# Tuning a minibinder against a TerB family protein

The target is a TerB family tellurite resistance protein from Pirellulaceae, possibly a single domain of it.

Target sequence: MQHLSPIVQLQNIVVMAAADGSLSADEIAFLSERYLELGLEEDDLQRAIAYGLDEKAALQVPQNVNEQESLLRDLARMMSVDQQISENEKRLLALAAAMMKIDSERLSKIIQQAIHSPPPNQL

Starting minibinder: MSFFFFEELSEEEILEELKERFNISDEFLKLFDNIDSESELNGFIIGIQSAYYKDGLELSRSEVRKAYYEFRKKGGSFEDFLRYLIEIAMQ

This is the structural model for those sequences.
Amino acid sequence: MQHLSPIVQLQNIVVMAAADGSLSADEIAFLSERYLELGLEEDDLQRAIAYGLDEKAALQVPQNVNEQESLLRDLARMMSVDQQISENEKRLLALAAAMMKIDSERLSKIIQQAIHSPPPNQL
Amino acid sequence: MSFFFFEELSEEEILEELKERFNISDEFLKLFDNIDSESELNGFIIGIQSAYYKDGLELSRSEVRKAYYEFRKKGGSFEDFLRYLIEIAMQ
């Protein structure tokens, strides 16, 4: 079973967060908690941010279904504000799921789990 | 060396691989015809970049964005859009 490295997981989150070319304060806060959970260092966070803001940055789609769902869970958690995800952000999640061949029913379960299980530092 | 093998694929072979990646997802086909926000366009662009990256082809966000607007204006098919991007990426 192949696993993506923690740095690639972080890079993927930044690619989706920076889709418009910038990172919001809430997205930076999520990334600052997440890299610690991944066992990474601050230099790794800086490199992942630089990667995701690069015009040529591409999502490195996981081939393992557990990693695919973990990525979608992280994205949904990052996008959740006050236990809500905007329609535009649901659209982005649907695109990411489509790239990984995850159907809409499973994506809906992932979103529901993320909304009801916010990051610890938001509570 | 891995790059060498990749360069031996024809445009037609690359196109068939890309079509396989997108044929499972009707979402991309629907989105190509129905983008109505910058957020959706940005997500679509990332999806395109990621599919080409799997084949070792690099595209910038600006390249994909420009191609999208050109094809939106002239009404070309998603398949024609993919062919066009292959040509850009191979330049």
């Amino acid at each position: 079973m192949q696993h993506l490295s923690p740095i690639v997981q972080l890079q993927n989150i930044v690619v989706m967060a920076a889709a418009d070319g910038s990172l919001s304060a809430d997205e930076i806060a999520f990334l600052s908690e997440r890299y610690l959970e991944l066992g990474l260092e601050e230099d790794d966070l800086q490199r992942a941010i630089a990667y995701g803001l690069d015009e040529k940055a591409a999502l490195q789609v996981p081939q393992n279904v557990n990693e695919q769902e973990s990525l979608l869970r992280d994205l949904a958690r990052m996008m959740s504000v006050d236990q809500q995800i905007s329609e535009n952000e649901k659209r982005l999640l649907a695109l990411a799921a489509a790239m990984m061949k995850i159907d809409s029913e499973r994506l809906s379960k992932i979103i529901q789990q993320a909304i009801h299980s916010p990051p610890p530092n938001q509570l | 060396m891995s790059f060498f093998f990749f360069e031996e694929l024809s445009e037609e072979e690359i196109l068939e691989e890309l079509k396989e990646r997108f044929n499972i997802s009707d979402e991309f086909l629907k989105l190509f015809d129905n983008i109505d926000s910058e957020s959706e366009l940005n997500g679509f662009i990332i999806g395109i970049q990621s599919a080409y990256y799997k084949d070792g082809l690099e595209l910038s966000r600006s390249e994909v964005r420009k191609a999208y607007y050109e094809f939106r204006k002239k009404g070309g098919s998603f398949e024609d859009f993919l062919r066009y991007l292959i040509e850009i990426a191979m330049q």

Nothing here has been measured in an experiment: the structures and binding outcomes are all computed predictions.

## Step 1: Q49R

As a result of Q49R, much predicted affinity is lost. The binder's Q49, in helix 3, hydrogen bonds to the backbone of E55 in a target loop. Arginine instead bonds to the backbone of target K56 and A57 and rests against K56, while binder R61 picks up the backbone of target D54. The long side chain may suit this loop poorly, though the contacts alone do not explain so large a drop. The starting sequence remains the working design.

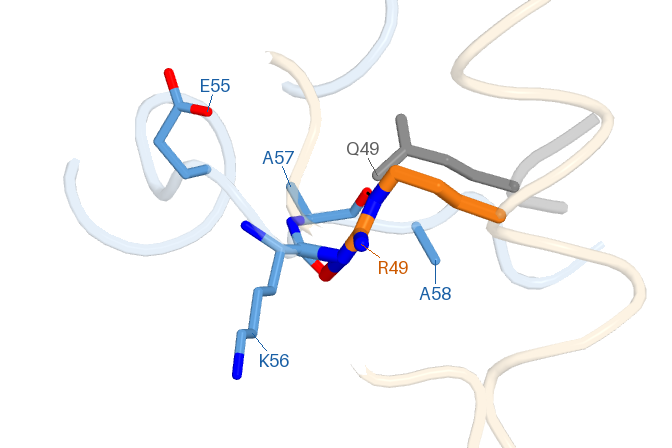
Q49R, with the old side chain in gray, the new one in orange, and target E55, K56, A57 and A58 in blue. Each close-up shows one of several predicted models, with close polar atoms joined by dashes; the text counts only contacts that most of the models share.

## Step 2: S62R

The modeled complex suggests that S62R leaves binding about where it was. Serine, in binder helix 4, hydrogen bonds to target E55. Arginine lies against the same glutamate, forming a salt bridge and a hydrogen bond from its own backbone. One polar partner for E55 seems as good as the other, and the substitution is not kept.

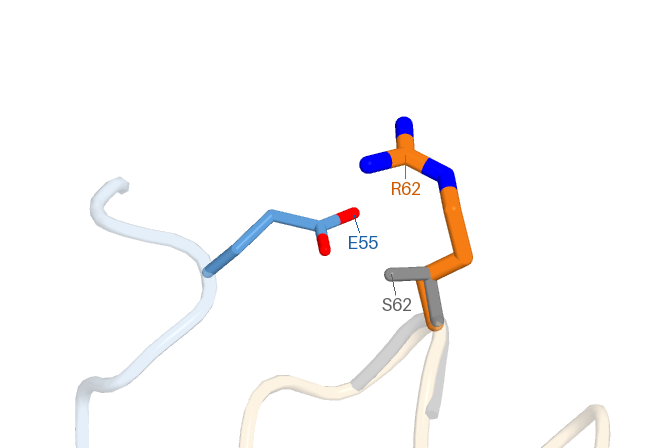
S62R beside target E55.

## Step 3: F28Y+Q49K+Y53K+R61K

Should F28Y+Q49K+Y53K+R61K be made, recognition of the target is expected to improve. In binder helix 2, Y28 keeps an aromatic ring against target L95 and M99. In helix 3, K49 retains the hydrogen bond to the target's E55 backbone and adds that of A57. Binder K53 stays against target A58, leaves Q60 and hydrogen bonds to Y51.

In helix 4, K61 preserves the main-chain pairing with target E55 but trades packing there for a hydrogen bond to the backbone of target A19. Binder I46 also gains contact with target L59. Lysine's flexible chain and charged tip suit exposed carbonyl oxygens, which may help, but no single substitution can take the credit. All four enter the working design.

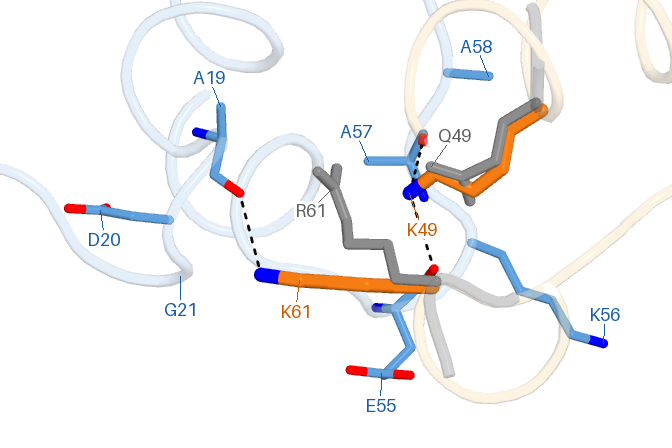
R61K and Q49K with target A19 to G21 and E55 to A58.

## Step 4: F44L

Predicted binding after F44L is much weaker. Both phenylalanine and leucine at this helix 3 position only graze target L95, yet binder Y28 loses its contact with target M99. The larger ring may support the binder's own packing and so help position helix 2. F44 stays.

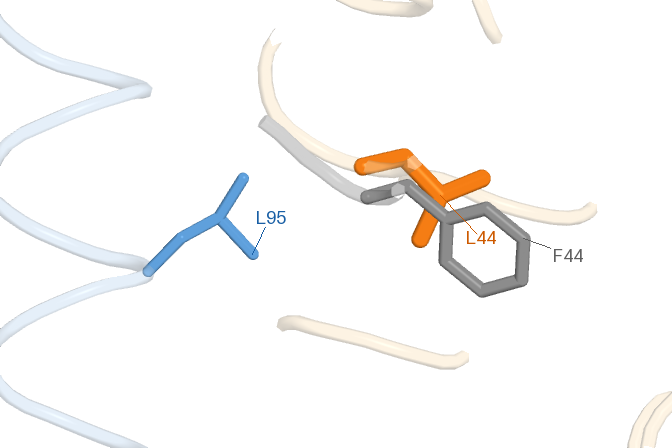
F44L near target L95.

## Step 5: E40Q+N42L+S60H+K61L

The E40Q+N42L+S60H+K61L variant looks, in the model, like a far worse binder than the working design. Beforehand, binder E40 forms a salt bridge with target R91, N42 and S60 lean on target A19 and E55 respectively, and K61 links the backbones of A19 and E55. The variant cannot be placed reliably, so its contacts are unknown. Losing the charge at 40 or the side-chain donor at 61 could matter, but the effects cannot be separated. The set is dropped.

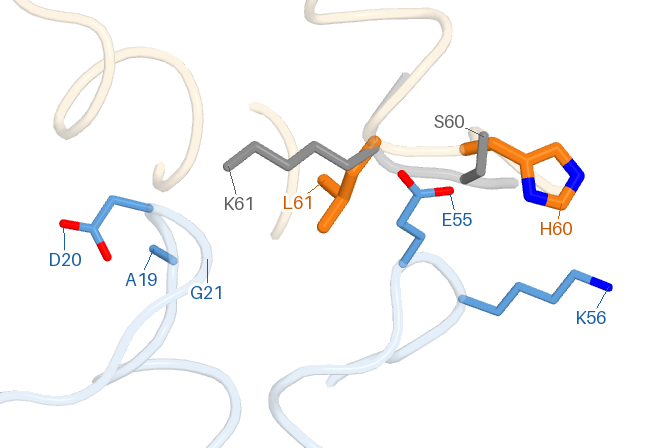
K61L and S60H with target A19, D20, G21, E55 and K56.

## Step 6: N42F+G43L+S50Y+S60Y

With N42F+G43L+S50Y+S60Y, computed affinity falls sharply. In the working design, helix 3 sits close to the target: N42 meets target A19, G43 skims target L92 and L95, and S50 hydrogen bonds to the backbone of target L59. In the following loop, S60 touches target E55. Every replacement is bulkier, so crowding is plausible, though there is no trustworthy model of the complex to confirm it. None is carried forward.

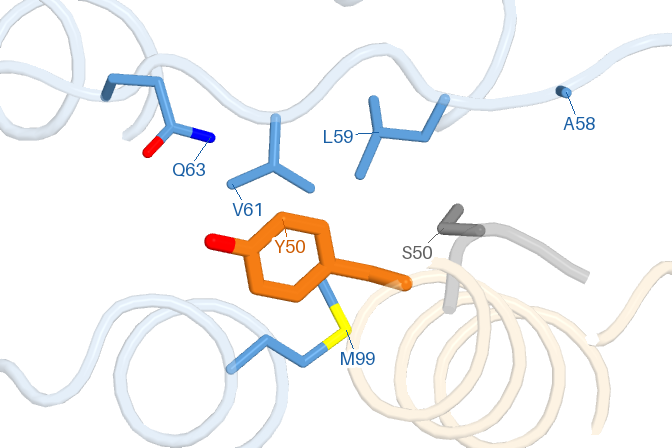
S50Y among target A58, L59, V61, Q63 and M99.

## Step 7: I46V

The modeled complex suggests that I46V makes little difference to binding. Isoleucine in helix 3 covers a hydrophobic patch of target V15, M16, A19 and L59. The shorter valine keeps only A19 and L59, while binder N42 comes against target D20 and binder K61 bonds to its backbone. These gains may offset the lost packing. The working design keeps I46.

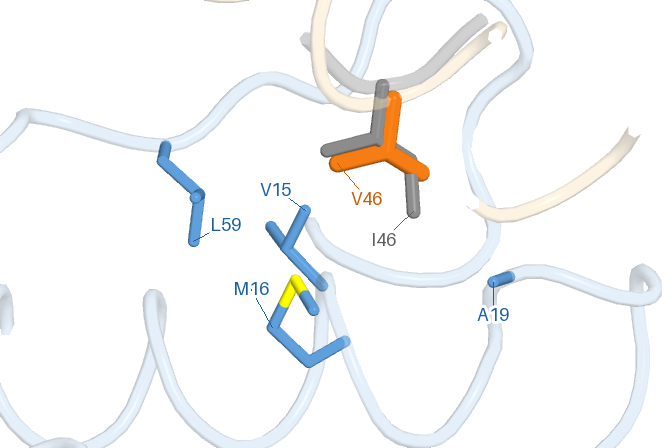
I46V facing target V15, M16, A19 and L59.

## Step 8: S62Y

Should S62Y be made, recognition is predicted to deteriorate badly. Binder position 62 still bonds to target E55 through its backbone, but the side-chain hydrogen bond disappears. New contacts from binder K49 to target K56, and from the binder's K61 backbone to E55, do not make up the difference. Since serine and arginine both engage E55 through their side chains, tyrosine's failure to do so may be the problem. S62 stays.

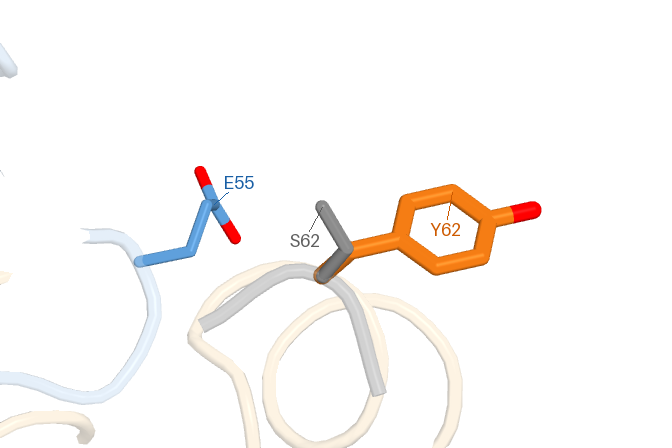
S62Y beside target E55.

## Step 9: Y28T+E40Y+K49N+S50I

Modeled binding after Y28T+E40Y+K49N+S50I is far weaker. The substitutions remove the ring lying on target L95 and M99, the acid paired with target R91, the lysine reaching target E55 and A57, and the hydroxyl beside the target's L59 backbone. No dependable bound arrangement emerges, and any of these losses could contribute. The working design is unchanged.

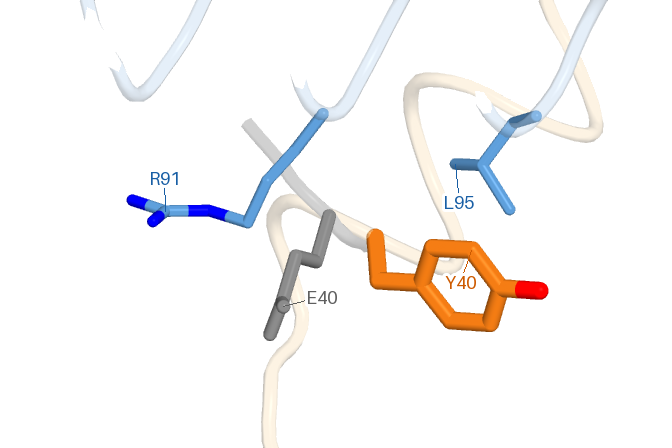
E40Y with target R91 and L95, the variant overlaid on the earlier design's pose.

## Step 10: L59I

The L59I variant is predicted to be a much poorer binder than the working design. The binder's L59, in the loop between helices 3 and 4, only brushes target E55 and K56, yet with isoleucine the docking becomes uncertain. Such light contacts do not explain the result. Leucine's shape may help set the loop that positions binder residues 60 to 62, and it is retained.

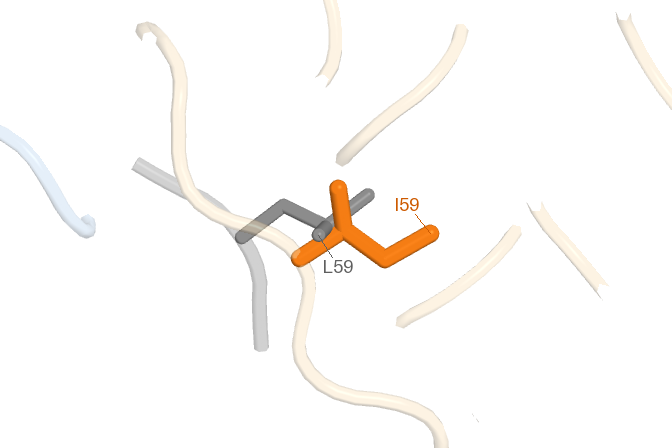
L59I in the binder, with no target residue near enough to draw.

## Step 11: E40R

As a result of E40R, a large share of predicted affinity is lost. Glutamate in helix 3 lies against target R91 and forms a salt bridge with it, whereas the variant finds no convincing placement. Arginine would put a positive charge opposite another, so repulsion is a likely cause. This isolated substitution shows that the position matters in its own right, and E40 stays.

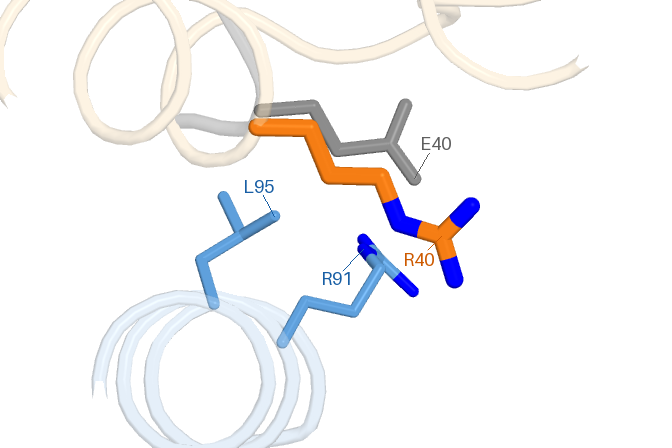
E40R with target R91 and L95, the variant superimposed on the earlier design's pose.

## Step 12: N42M

The modeled complex suggests that N42M greatly loosens binding. Methionine in helix 3 keeps asparagine's contact with target A19 and extends to D20. Binder K49 gains a bond to the target's K56 backbone and binder K61 settles against target E55, but binder S39 parts from target N88. The longer, nonpolar side chain may shift helix 3 or sit poorly beside an aspartate. Added contacts do not guarantee a better design, and N42 is retained.

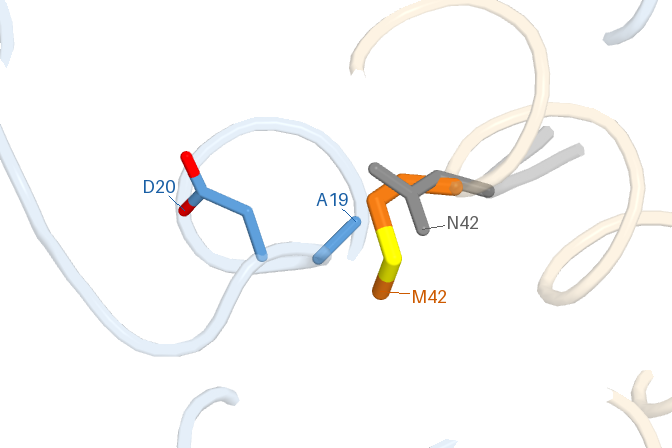
N42M next to target A19 and D20.

## Step 13: E8G

Should E8G be made, predicted recognition improves. Position 8 lies in a loop near the binder's N terminus and makes no lasting target contact as either residue. Elsewhere, binder N23 gains a hydrogen bond to target K101. Glycine removes a negative charge and frees the backbone, which might let the binder settle differently, but any link is indirect. E8G joins the working design.

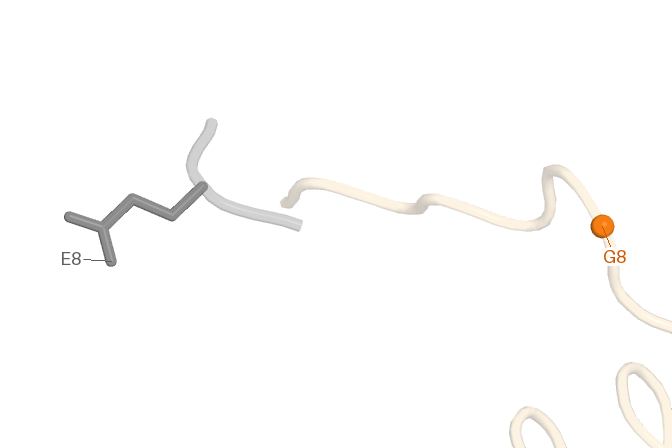
E8G, with the old binder overlaid on the new pose and no target residue close enough to show.

## Step 14: K54N

Computed binding after K54N is weaker. Neither residue at this helix 3 position steadily touches the target, but binder I46 loses its contact with target M16. Asparagine favors helices less than lysine does, so it may unsettle the helix that carries much of the interface. K54 stays.

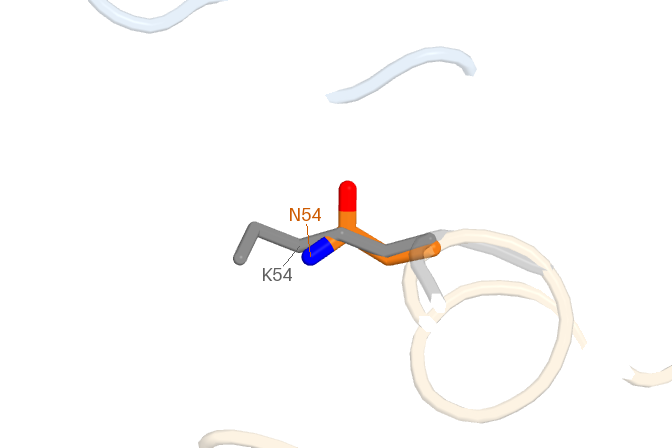
K54N, with no target residue within drawing range.

## Step 15: I14L

The I14L variant looks like a worse binder than the working design in the prediction. Position 14, in helix 1, has no persistent target contact before or after. Even so, binder N23 loses its bond to target K101, and binder E27 leaves target A98. A change in internal packing may travel to this edge of the interface. The substitution is set aside.

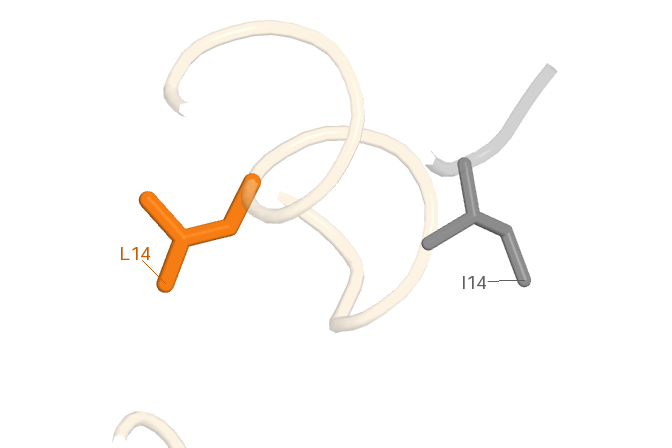
I14L, with the old binder placed on the new pose and no target residue near enough to appear.

## Step 16: S39R+K49F+S50M+K61N

With S39R+K49F+S50M+K61N, expected affinity drops steeply. Each original side chain hydrogen bonds to the target's backbone: S39 at N88, K49 at E55 and A57, S50 at L59, and K61 at A19. The replacements change the reach or remove the donor altogether. That probably disrupts the network, although the variant's position is too uncertain to tell which change matters. None is adopted.

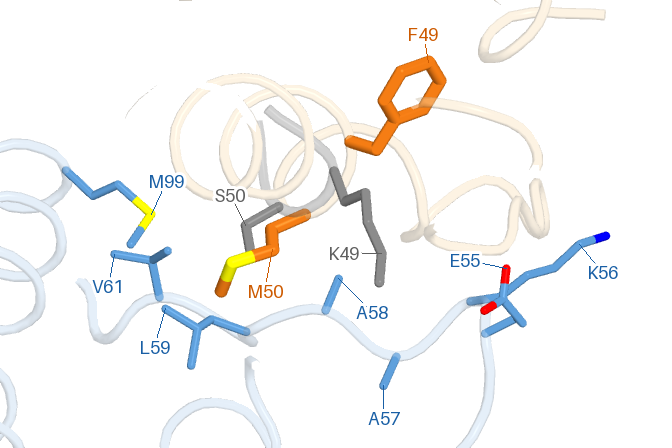
S50M and K49F with target E55 to L59, V61 and M99, the variant overlaid on the earlier design's pose.

## Step 17: Y28D

The modeled complex suggests that Y28D loosens binding severely. In the working design, this helix 2 tyrosine lies across target L95, A98 and M99 and hydrogen bonds to the L95 backbone. Aspartate holds none of these contacts, and binder N23, E27 and L31 also let go of target K101, A98 and L95, respectively. The hydrophobic patch accepts phenylalanine or tyrosine, so a short, charged side chain appears to be a poor match. Y28 stays.

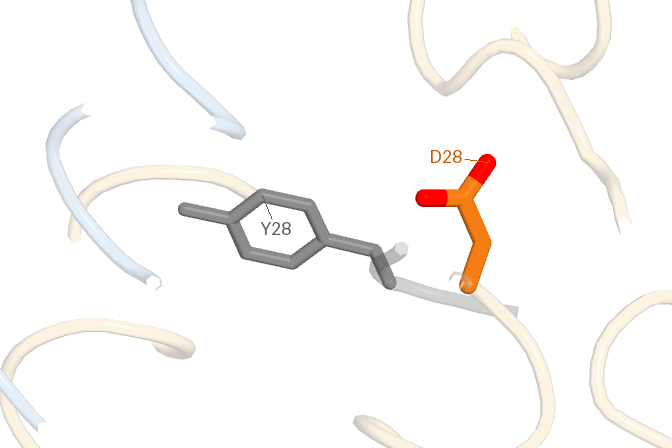
Y28D, with the old binder superimposed on the new pose and no target residue close enough to draw.

## Step 18: L59Q

Should L59Q be made, recognition is expected to deteriorate sharply. Binder L59 has only glancing contact with target E55 and K56, and the glutamine variant yields no reliable complex. With both a polar residue and leucine's own isomer faring badly, a specific structural role within the binder seems likely. L59 is kept.

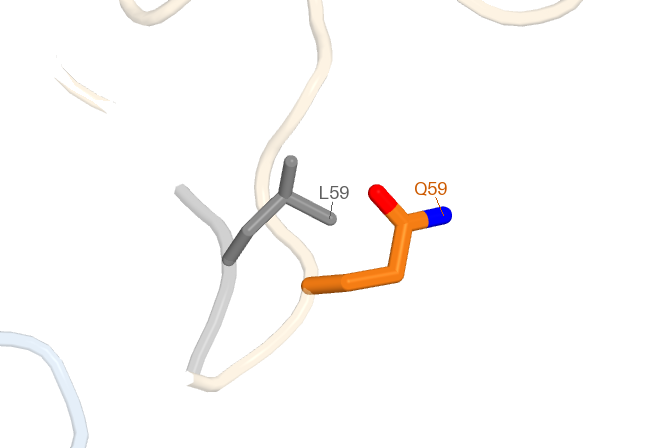
L59Q in the binder, with no target residue within drawing range.

## Step 19: G47E+K53T+L59K+K61R

Predicted binding after G47E+K53T+L59K+K61R is much weaker. Beforehand, binder G47 just reaches target M99, K53 engages target Y51 and A58, and K61 bonds to target A19 and E55. The variant cannot be docked with confidence. Replacing binder L59 is already costly on its own, and a glutamate near target M99 could add strain, but the causes remain entangled. The set is discarded.

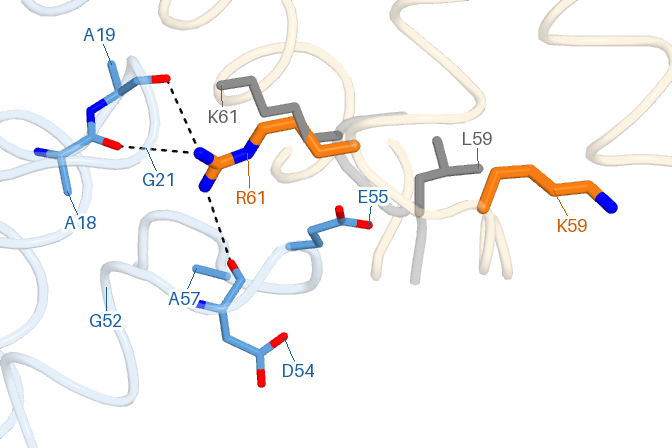
K61R and L59K with target A18, A19, G21, G52, D54, E55 and A57.

## The resulting design

The best design overall carries E8G+F28Y+Q49K+Y53K+R61K. It is predicted to bind better than the start, and its interface is modeled with confidence.

Final sequence: MSFFFFEGLSEEEILEELKERFNISDEYLKLFDNIDSESELNGFIIGIKSAYKKDGLELSKSEVRKAYYEFRKKGGSFEDFLRYLIEIAMQ

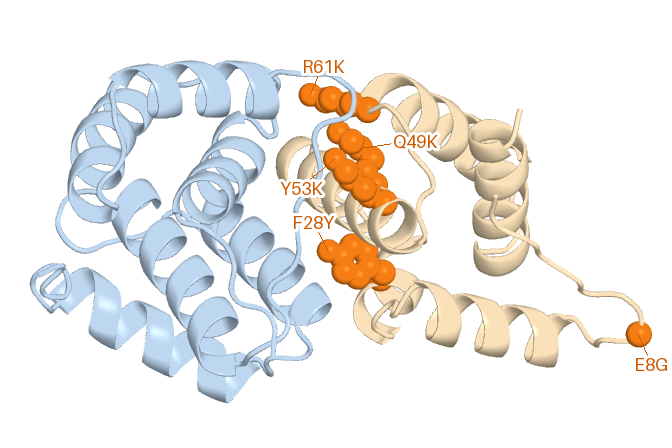
The whole final complex, with the target in pale blue, the binder in pale orange and side chains that differ from the start as orange spheres.

## What this target wants from a binder

Along the target helix bearing R91, L95 and M99, the predictions favor an aromatic ring at binder position 28 and a glutamate at 40 to pair with R91. The target patch around A19 and L59 takes a branched hydrophobic residue at binder position 46, either isoleucine or valine.

Elsewhere, the predictions favor hydrogen bond donors, many aimed at exposed target backbone. These are the binder's lysines at 49, 53 and 61 and serines at 39 and 50, though the support for them comes mostly from grouped substitutions. Position 62 does best with a side chain that engages target E55, such as serine or arginine.

The models also favor keeping binder I14, F44, K54 and L59, and placing glycine at 8, even though these have little or no contact with the target. They argue against aspartate at 28, arginine at 40 or 49, methionine at 42 and tyrosine at 62, and, less certainly, against adding bulk at the small helix 3 positions that face the target.